# Changing an antibody Fv against Cx9C motif-containing protein 4

The target is mitochondrial Cx9C motif-containing protein 4 from Scleractinia: MSGSKRLPCQKEACAIQKCLQEYSYQEDRCQDVIEAMKKCCFRNSAINTDLCLGFKKEFEQWKVANSEK

The starting Fv, numbered sequentially along each chain: VH: EVQLLESGGGLVQPGGSLRLSCAASGFTFVDKRMSWVRQAPGKGLELVSDIMSLFQNYATYYSDSVKDRFTISRDDSKNTLYLQMNSLRAEDTAVYYCTVKSKKGGLYWGQGTLVTVSS VL: DIQLTQSPSSLSASVGDRVTITCRASQSVYKHGYNYVHWYQQKPGKAPKLLIYRASNLESGVPSRFSGSGSGTDFTLTISSLQPEDFATYYCQHNLGLHFTFGGGTKVEIK

The predicted pose of the binder on its target:
């Protein structure tokens, strides 16, 4: 109970932070972890959670573009 | 395509305040580093302020010429960048550009908004 | 902090001329396998436009007469055969780390 609860996609967000610090804040070296975060947030179970709120608009556009129907 | 649309410029007296806005579209905003760059009439380009993404805890940078007078902020739910400018001086007169750092490292630019500080 | 010095500050040239512009950094901008210097073109009354990223890579839609070269601290923008639409001001920029700076600019004018 004393341990912290992880937010959805928190592992992916931390990976971005670490990668950018390692590569002198150069996003071109961190595209794999940035895409992993996006993939994590592009789920109905995650999109409305704290770390993924900034992706909501893009998620809705992505759903429209990828509609099976 | 990347679109950056600045607004909020105008004429203001010394000591006054303005708030600039930049509406962004055509890219994922939440994971991008955003900046304000200004250009005084007939002069070169100067970084005013920089703000990192959520993933760097929105860390900010201010040039010495604007530190403690200007505040950069962003609203990821609105894809909008802001610059609150207080205690304006004549030397703050410039076109203010919104910029985004691309994943390749170069900057993409808005059209700019003119701020004139004059009595 | 890394300062960028561009030279010349201005030049006059004729259509068809080969033009070179230099940018010198006070410290190396080479890190993690790349040179983090970029070049922009600015025409009067317009925003700057990306030409070259990471020293030598041509941005999409930019004519092949533009090229960039150099490494570490010394960088060059070259226009191999100057065209009428190339009369503009050119800026170098570095963005290694948490903030960035611009060179002072080079104005290219008609002779």
């Amino acid at each position: 109970m004393s341990g912290s609860k992880r937010l959805p996609c928190q592992k992916e967000a931390c990976a971005i932070q670490k990668c950018l610090q390692e590569y002198s804040y150069q996003e071109d070296r961190c595209q794999d972890v940035i895409e992993a975060m996006k993939k994590c947030c592009f789920r109905n179970s995650a999109i409305n959670t704290d770390l993924c709120l900034g992706f909501k608009k893009e998620f809705e556009q992505w759903k429209v573009a990828n509609s099976e129907k | 395509e990347v679109q950056l649309l600045e607004s909020g410029g105008g004429l203001v007296q010394p000591g006054g305040s303005l708030r600039l806005s930049c509406a962004a579209s055509g890219f994922t905003f939440v994971d991008k580093r955003m900046s304000w760059v200004r250009q005084a009439p007939g002069k070169g380009l100067e970084l005013v302020s920089d703000i990192m993404s959520l993933f760097q805890n929105y860390a900010t940078y201010y040039s010495d010429s604007v530190k403690d007078r200007f505040t950069i902020s962003r609203d990821d739910s609105k894809n909008t960048l802001y610059l609150q400018m207080n205690s304006l001086r004549a030397e703050d007169t410039a076109v203010y550009y919104c910029t985004v750092k691309s994943k390749k490292g170069g900057l993409y630019w808005g059209q700019g908004t003119l701020v004139t500080v004059s009595s | 902090d890394i300062q960028l010095t561009q030279s010349p500050s201005s030049l006059s040239a004729s259509v068809g001329d080969r033009v070179t512009i230099t940018c010198r950094a006070s410290q190396s901008v080479y890190k993690h396998g790349y040179n983090y210097v970029h070049w922009y073109q600015q025409k009067p009354g317009k925003a700057p436009k990306l030409l070259i990223y990471r020293a030598s890579n041509l941005e999409s839609g930019v004519p092949s007469r533009f090229s960039g070269s150099g490494s570490g601290t010394d960088f060059t923008l070259t226009i191999s055969s100057l065209q009428p639409e190339d009369f503009a001001t050119y800026y170098c920029q570095h963005n290694l780390g948490l903030h960035f700076t611009f060179g002072g600019g080079t104005k290219v004018e008609i002779k």

All structures and binding effects here are computed predictions, not measurements.

## VL Gly97 to Ser

What does serine in place of Gly97 do in VL CDR3? Predicted binding is essentially unchanged. Glycine's backbone hydrogen bond to target Ser24 disappears, but VL Leu96 gains one to target Gln26, perhaps compensating.

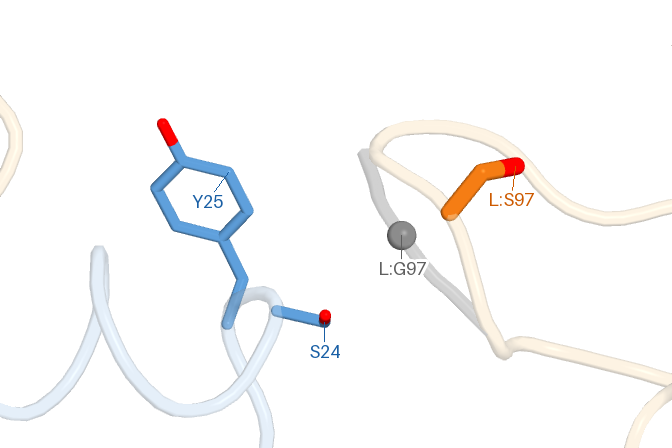
Serine in place of VL Gly97 near target Ser24 and Tyr25, with the old side chain gray, the new orange and target residues blue. Here and below, any dashes link polar atoms that lie close in one sampled model; the text goes by what most predictions agree on, which may be fewer bonds.

## VH Thr28 to Ala, Asp31 to Asn

How does VH CDR1 take alanine in place of Thr28 and asparagine in place of Asp31? The pair is predicted to weaken binding. Threonine lay against target Phe55 and hydrogen-bonded to Glu58; alanine only grazes Glu58. That loss may outweigh asparagine's new packing on target Ile34 and Phe55.

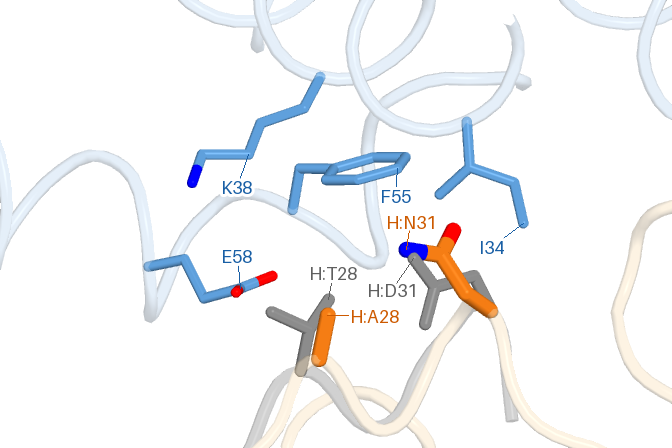
Alanine and asparagine at VH 28 and 31, with target Ile34, Phe55 and Glu58.

## VL Leu98 to Phe

Does phenylalanine in place of Leu98 matter in VL CDR3? The computed effect is neutral. Both hydrophobic side chains rest on target Tyr25, so the ring apparently adds little.

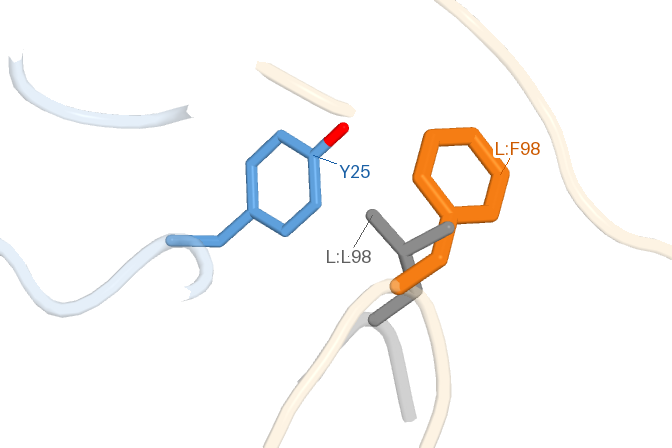
Phenylalanine in place of VL Leu98, beside target Tyr25.

## VH Thr28 to Pro

What about proline in place of VH Thr28? It is expected to hurt, and the mutant cannot be placed reliably. Like alanine, proline lacks the hydroxyl that bonded to target Glu58, a plausible shared cause.

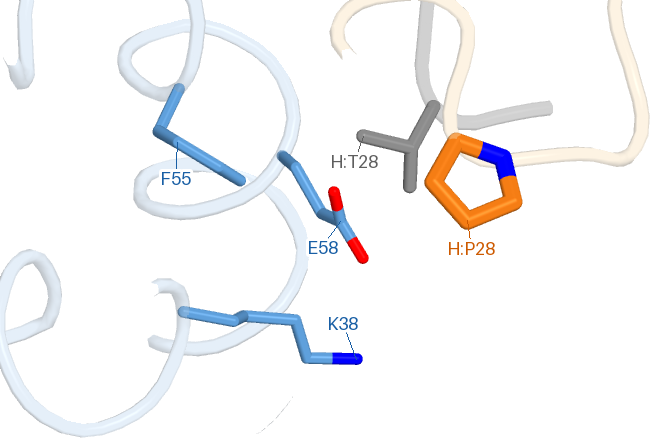
Proline in place of VH Thr28, with target Phe55 and Glu58.

## VH Asn57 to Glu

Does glutamate in place of Asn57 register in VH CDR2? Predicted binding holds steady. Either residue merely brushes target Gln17, probably leaving the charge in solvent.

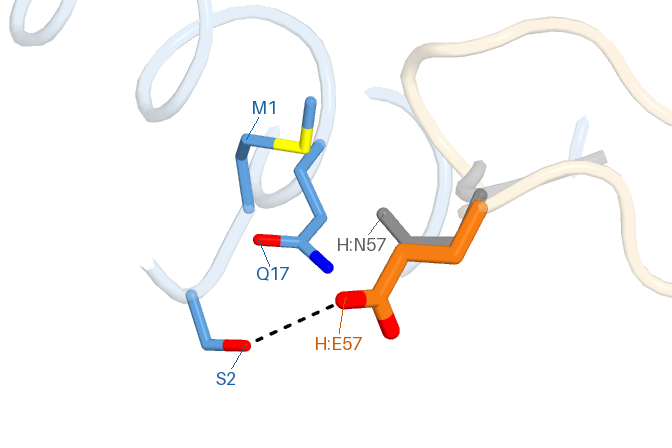
Glutamate in place of VH Asn57, near target Gln17.

## VH Val30 to Ile

How does isoleucine in place of Val30 fare in VH CDR1? It is predicted to diminish binding. Valine nestles against target Gly54 and Phe55, where even one more carbon may crowd, though the mutant's pose is too uncertain to tell.

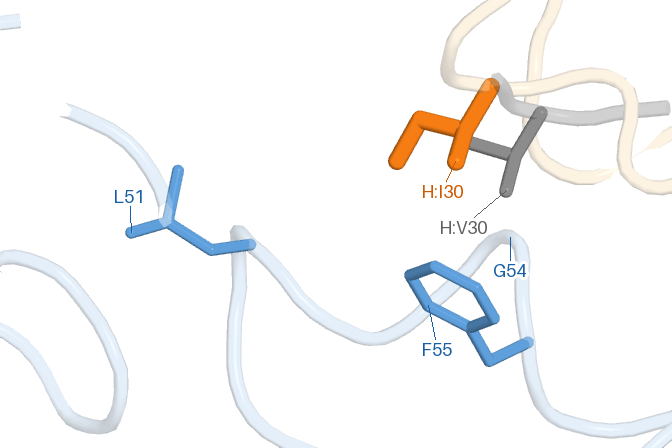
Isoleucine in place of VH Val30, with target Gly54 and Phe55.

## VL Tyr34 to Arg

What follows from arginine in place of Tyr34 in VL CDR1? This mutant is predicted to bind more tightly and becomes the baseline. Tyrosine lay against target Asp28 and Arg29. Arginine forms a salt bridge with that aspartate, and VL Tyr36 gains packing and a hydrogen bond there too. These gains apparently outweigh the nearby positive charge of target Arg29.

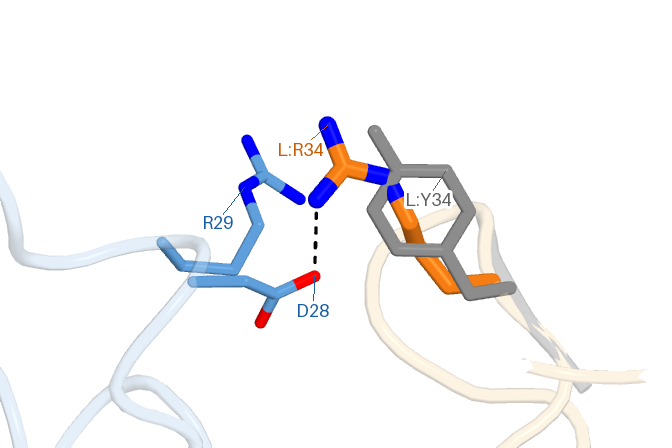
Arginine in place of VL Tyr34, with target Asp28 and Arg29.

## VH Leu54 to Tyr, VL Leu96 to Trp

What happens with tyrosine in place of Leu54 in VH CDR2 and tryptophan in place of Leu96 in VL CDR3? Together they are computed to be strongly unfavorable. The VH leucine met target Leu51, while the VL leucine skimmed target Ser24 and Gln26. Either ring might be too bulky, but no dependable pose emerges.

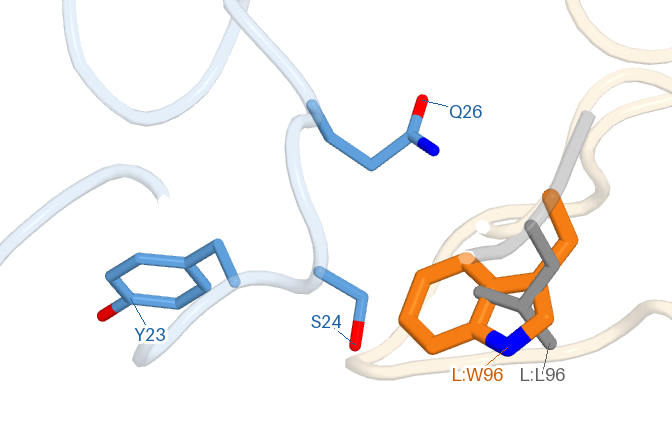
Tryptophan in place of VL Leu96, with target Ser24 and Gln26.

## VH Asp31 to Thr, Gln56 to Leu

And threonine in place of Asp31 in VH CDR1, with leucine in place of Gln56 in VH CDR2? The pair is predicted to boost binding and joins the baseline. Aspartate scarcely reached target Ile34; threonine packs against it and Phe55. Leucine keeps glutamine's contacts with target Leu20 and Tyr25 but drops its hydrogen bond to the Gln17 backbone.

Meanwhile, VH Lys32 takes over the salt bridge to target Glu27 from VH Lys101, and VL Tyr36 loses its packing on target Asp28. Less polar side chains plausibly suit these hydrophobic surfaces, though neither change can be credited alone.

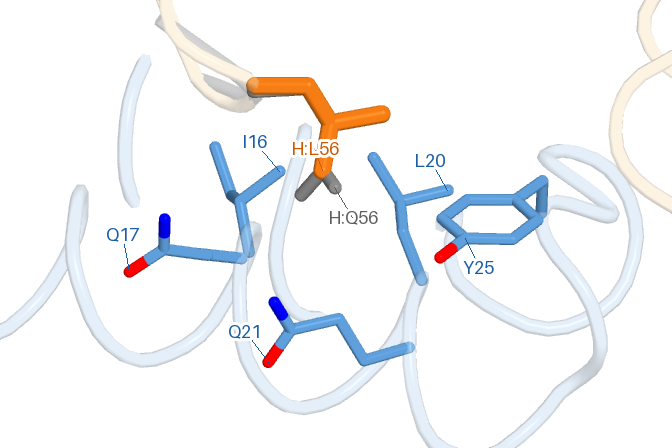
Leucine in place of VH Gln56, with target Gln17, Leu20 and Tyr25.

## VH Thr31 to Tyr, VL His32 to Asn

How do the CDR1 loops respond to tyrosine in place of VH Thr31 and asparagine in place of VL His32? The changes are predicted to weaken binding sharply. Tyrosine keeps threonine's contacts and adds a hydrogen bond to the target Ile34 backbone. Asparagine retains target Tyr23 and Arg29 but loses histidine's bond to Ser24. That loss or tyrosine's bulk could be responsible.

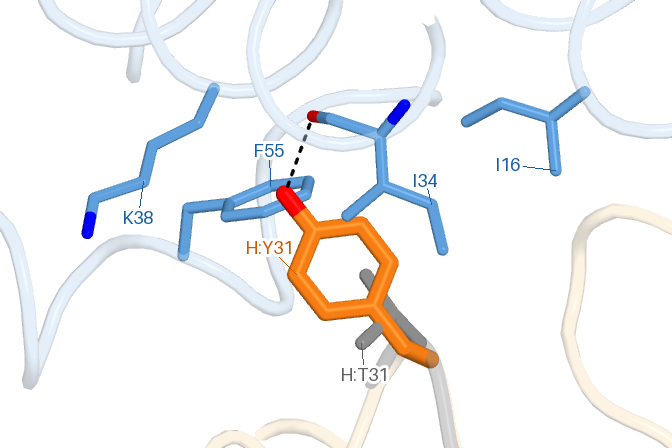
Tyrosine in place of VH Thr31, with target Ile34 and Phe55.

## VL Tyr36 to Ser

What does serine in place of Tyr36 do in VL CDR1? Predicted binding barely moves. Packing on target Gln26 gives way to a hydrogen bond. VH Lys101 loses its bond to that glutamine while VL His32 gains one to the target Glu22 backbone, seemingly an even trade.

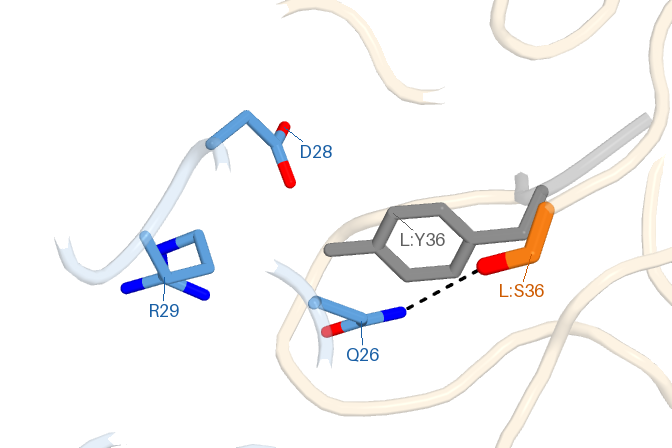
Serine in place of VL Tyr36, with target Gln26 and Asp28.

## VH Phe55 to Leu, VL Tyr36 to Phe

What of leucine in place of Phe55 in VH CDR2, alongside phenylalanine in place of VL Tyr36? The pair is expected to hurt greatly and leaves no credible pose. VH Phe55 sat among target Ala13, Ile16, Met37 and Phe55, a hydrophobic hollow that leucine may underfill. Since VL 36 tolerated serine, suspicion falls on the VH change, without proof.

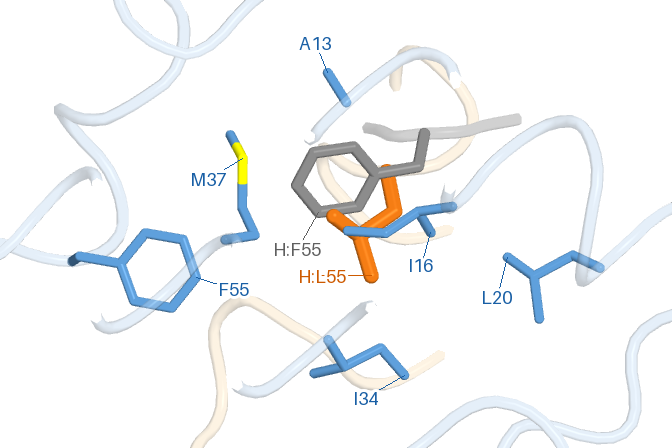
Leucine in place of VH Phe55, with target Ala13, Ile16, Met37 and Phe55.

## VL Tyr36 to Thr

How about threonine in place of VL Tyr36? The prediction matches the baseline. Threonine hardly reaches target Gln26, and VH Lys101 and VL Asn95 lose their bonds to it. VL Lys31 and His32 pick up contacts with that glutamine, perhaps making up the difference.

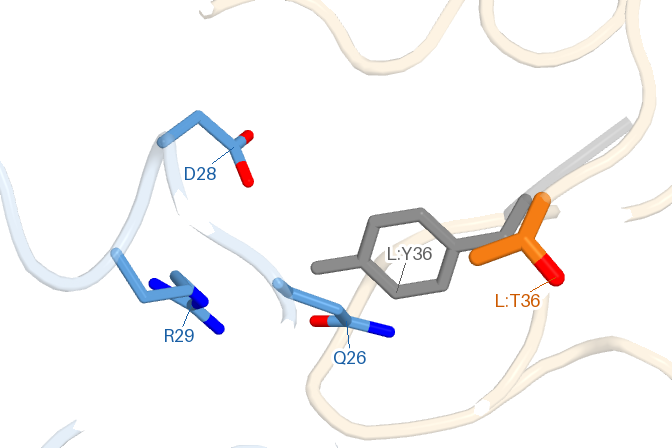
Threonine in place of VL Tyr36, with target Gln26 and Asp28.

## VH Val30 to Trp

What comes of tryptophan in place of VH Val30? The mutant is predicted to bind far more weakly. Tryptophan keeps valine's contacts, reaches target Leu51 and hydrogen-bonds to the Gly54 backbone. However, VH Thr31 leaves target Ile34, and VH Phe55 leaves target Phe55. As with isoleucine, added bulk seems to disturb a close fit.

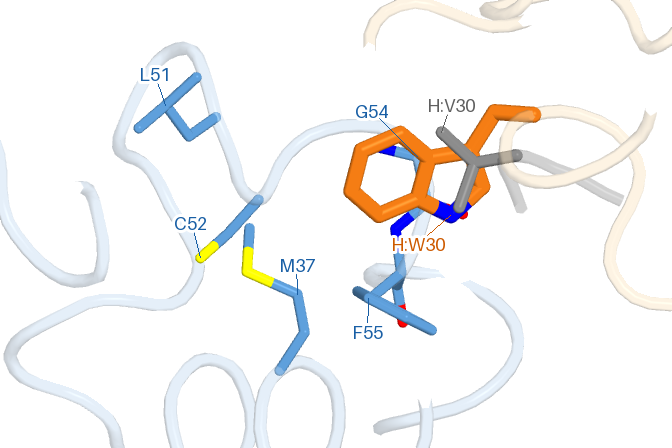
Tryptophan in place of VH Val30, with target Leu51, Gly54 and Phe55.

## VH Lys101 to His

What does histidine in place of Lys101 do in VH CDR3? It is predicted to strengthen binding and enters the baseline. Lysine hydrogen-bonded to target Gln26 and the Tyr25 backbone, whereas histidine only brushes Glu27. VL Gly97 also loses its bond to target Ser24. These contacts do not explain the gain, though lysine's charge may have been costly to bury.

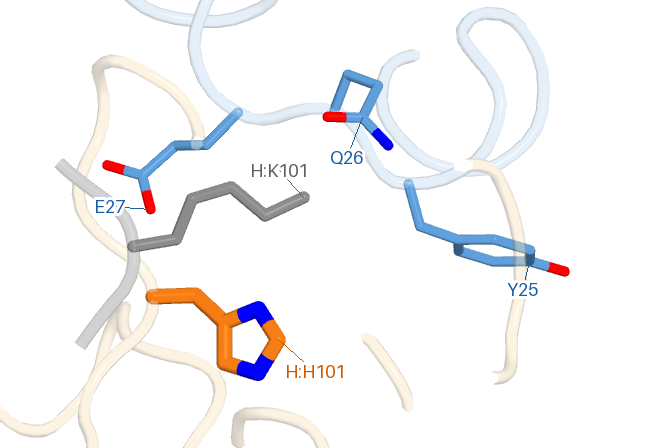
Histidine in place of VH Lys101, with target Tyr25, Gln26 and Glu27.

## VH Thr31 to Ile, VL Tyr36 to His

Do isoleucine in place of VH Thr31 and histidine in place of VL Tyr36 shift anything? The computed result is a tie. Isoleucine preserves the packing on target Ile34 and Phe55. Histidine keeps target Gln26 but loses the contacts tyrosine makes with Asp28 in this baseline. A new hydrogen bond from VH Thr28 to target Lys38 may offset that.

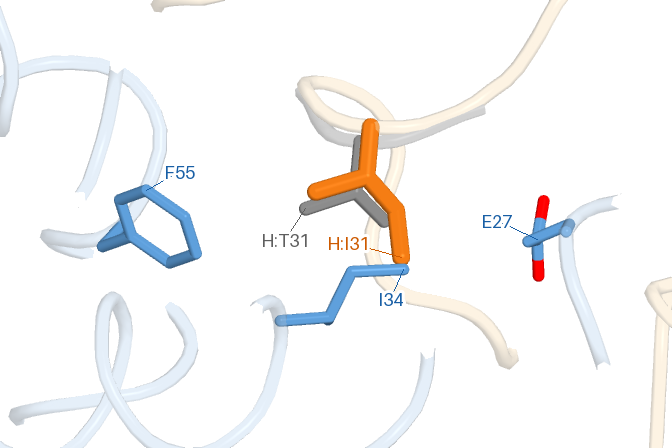
Isoleucine in place of VH Thr31, with target Ile34 and Phe55.

## VL His32 to Gln

What about glutamine in place of VL His32? It is expected neither to help nor to hurt. Like asparagine, it keeps target Tyr23 and Arg29 while losing Ser24. That bond thus looks dispensable, hinting that VH Tyr31 caused the earlier pair's predicted drop.

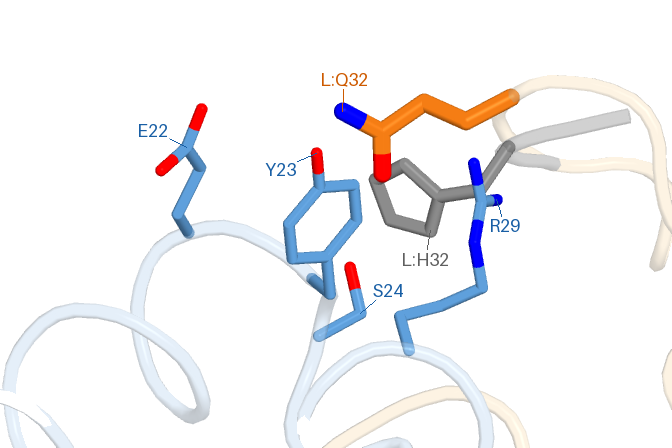
Glutamine in place of VL His32, with target Tyr23, Ser24 and Arg29.

## VH Leu54 to Tyr

How does tyrosine in place of VH Leu54 fare alone? It is computed to be unfavorable, though less severely than when paired with VL Trp96 on an earlier baseline. Both leucine and tyrosine lean on target Leu51, so the contacts leave the loss unexplained.

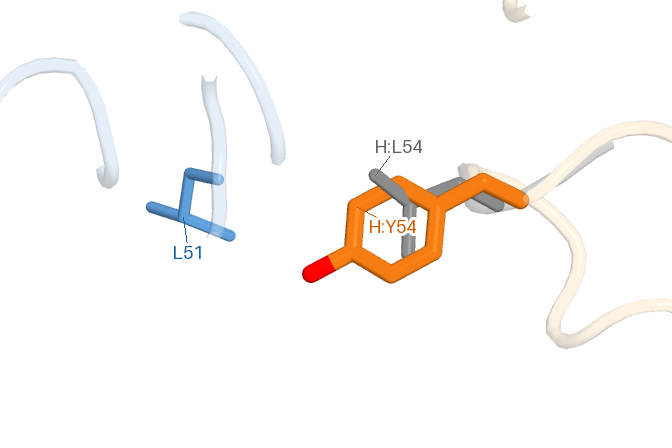
Tyrosine in place of VH Leu54, beside target Leu51.

## What this target wants

The best design carries VH Thr31, Leu56 and His101 with VL Arg34. It has a confidently modelled interface and is predicted to bind far more tightly than the start: VH: EVQLLESGGGLVQPGGSLRLSCAASGFTFVTKRMSWVRQAPGKGLELVSDIMSLFLNYATYYSDSVKDRFTISRDDSKNTLYLQMNSLRAEDTAVYYCTVHSKKGGLYWGQGTLVTVSS VL: DIQLTQSPSSLSASVGDRVTITCRASQSVYKHGRNYVHWYQQKPGKAPKLLIYRASNLESGVPSRFSGSGSGTDFTLTISSLQPEDFATYYCQHNLGLHFTFGGGTKVEIK

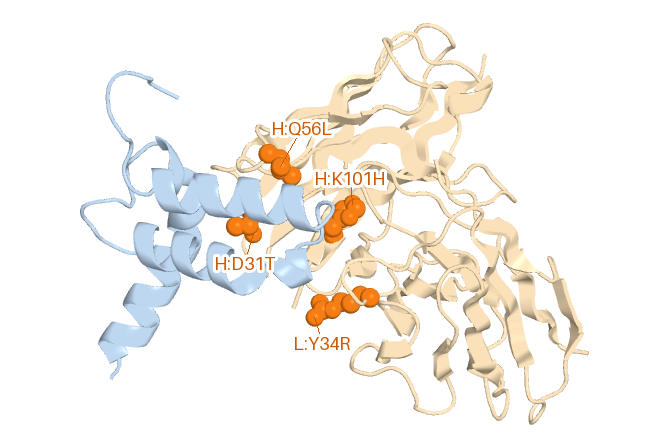
The final complex, target pale blue and binder pale orange, with changed side chains as orange spheres.

On the target's hydrophobic helical surface, the predictions favor closely fitted VH side chains. Phe55 fills the hollow, Leu54 meets target Leu51, and Leu56 covers target Leu20 and Tyr25. Compact Val30 and threonine or isoleucine at 31 flank target Phe55, while Thr28 offers a hydroxyl to target Glu58.

At the target's acidic residues, they favor positive partners: VH Lys32 for Glu27, and VL Arg34 and Arg54 for Asp28. Histidine is nevertheless preferred to lysine at VH 101. VL 36 tolerates several polar residues, and VL 98 accepts leucine or phenylalanine against target Tyr25.

The predictions argue against enlarging VH 30 or 54 and against removing the hydroxyl at VH 28. Less certainly, they discourage shrinking VH Phe55 or putting large rings at VH 31 or VL 96.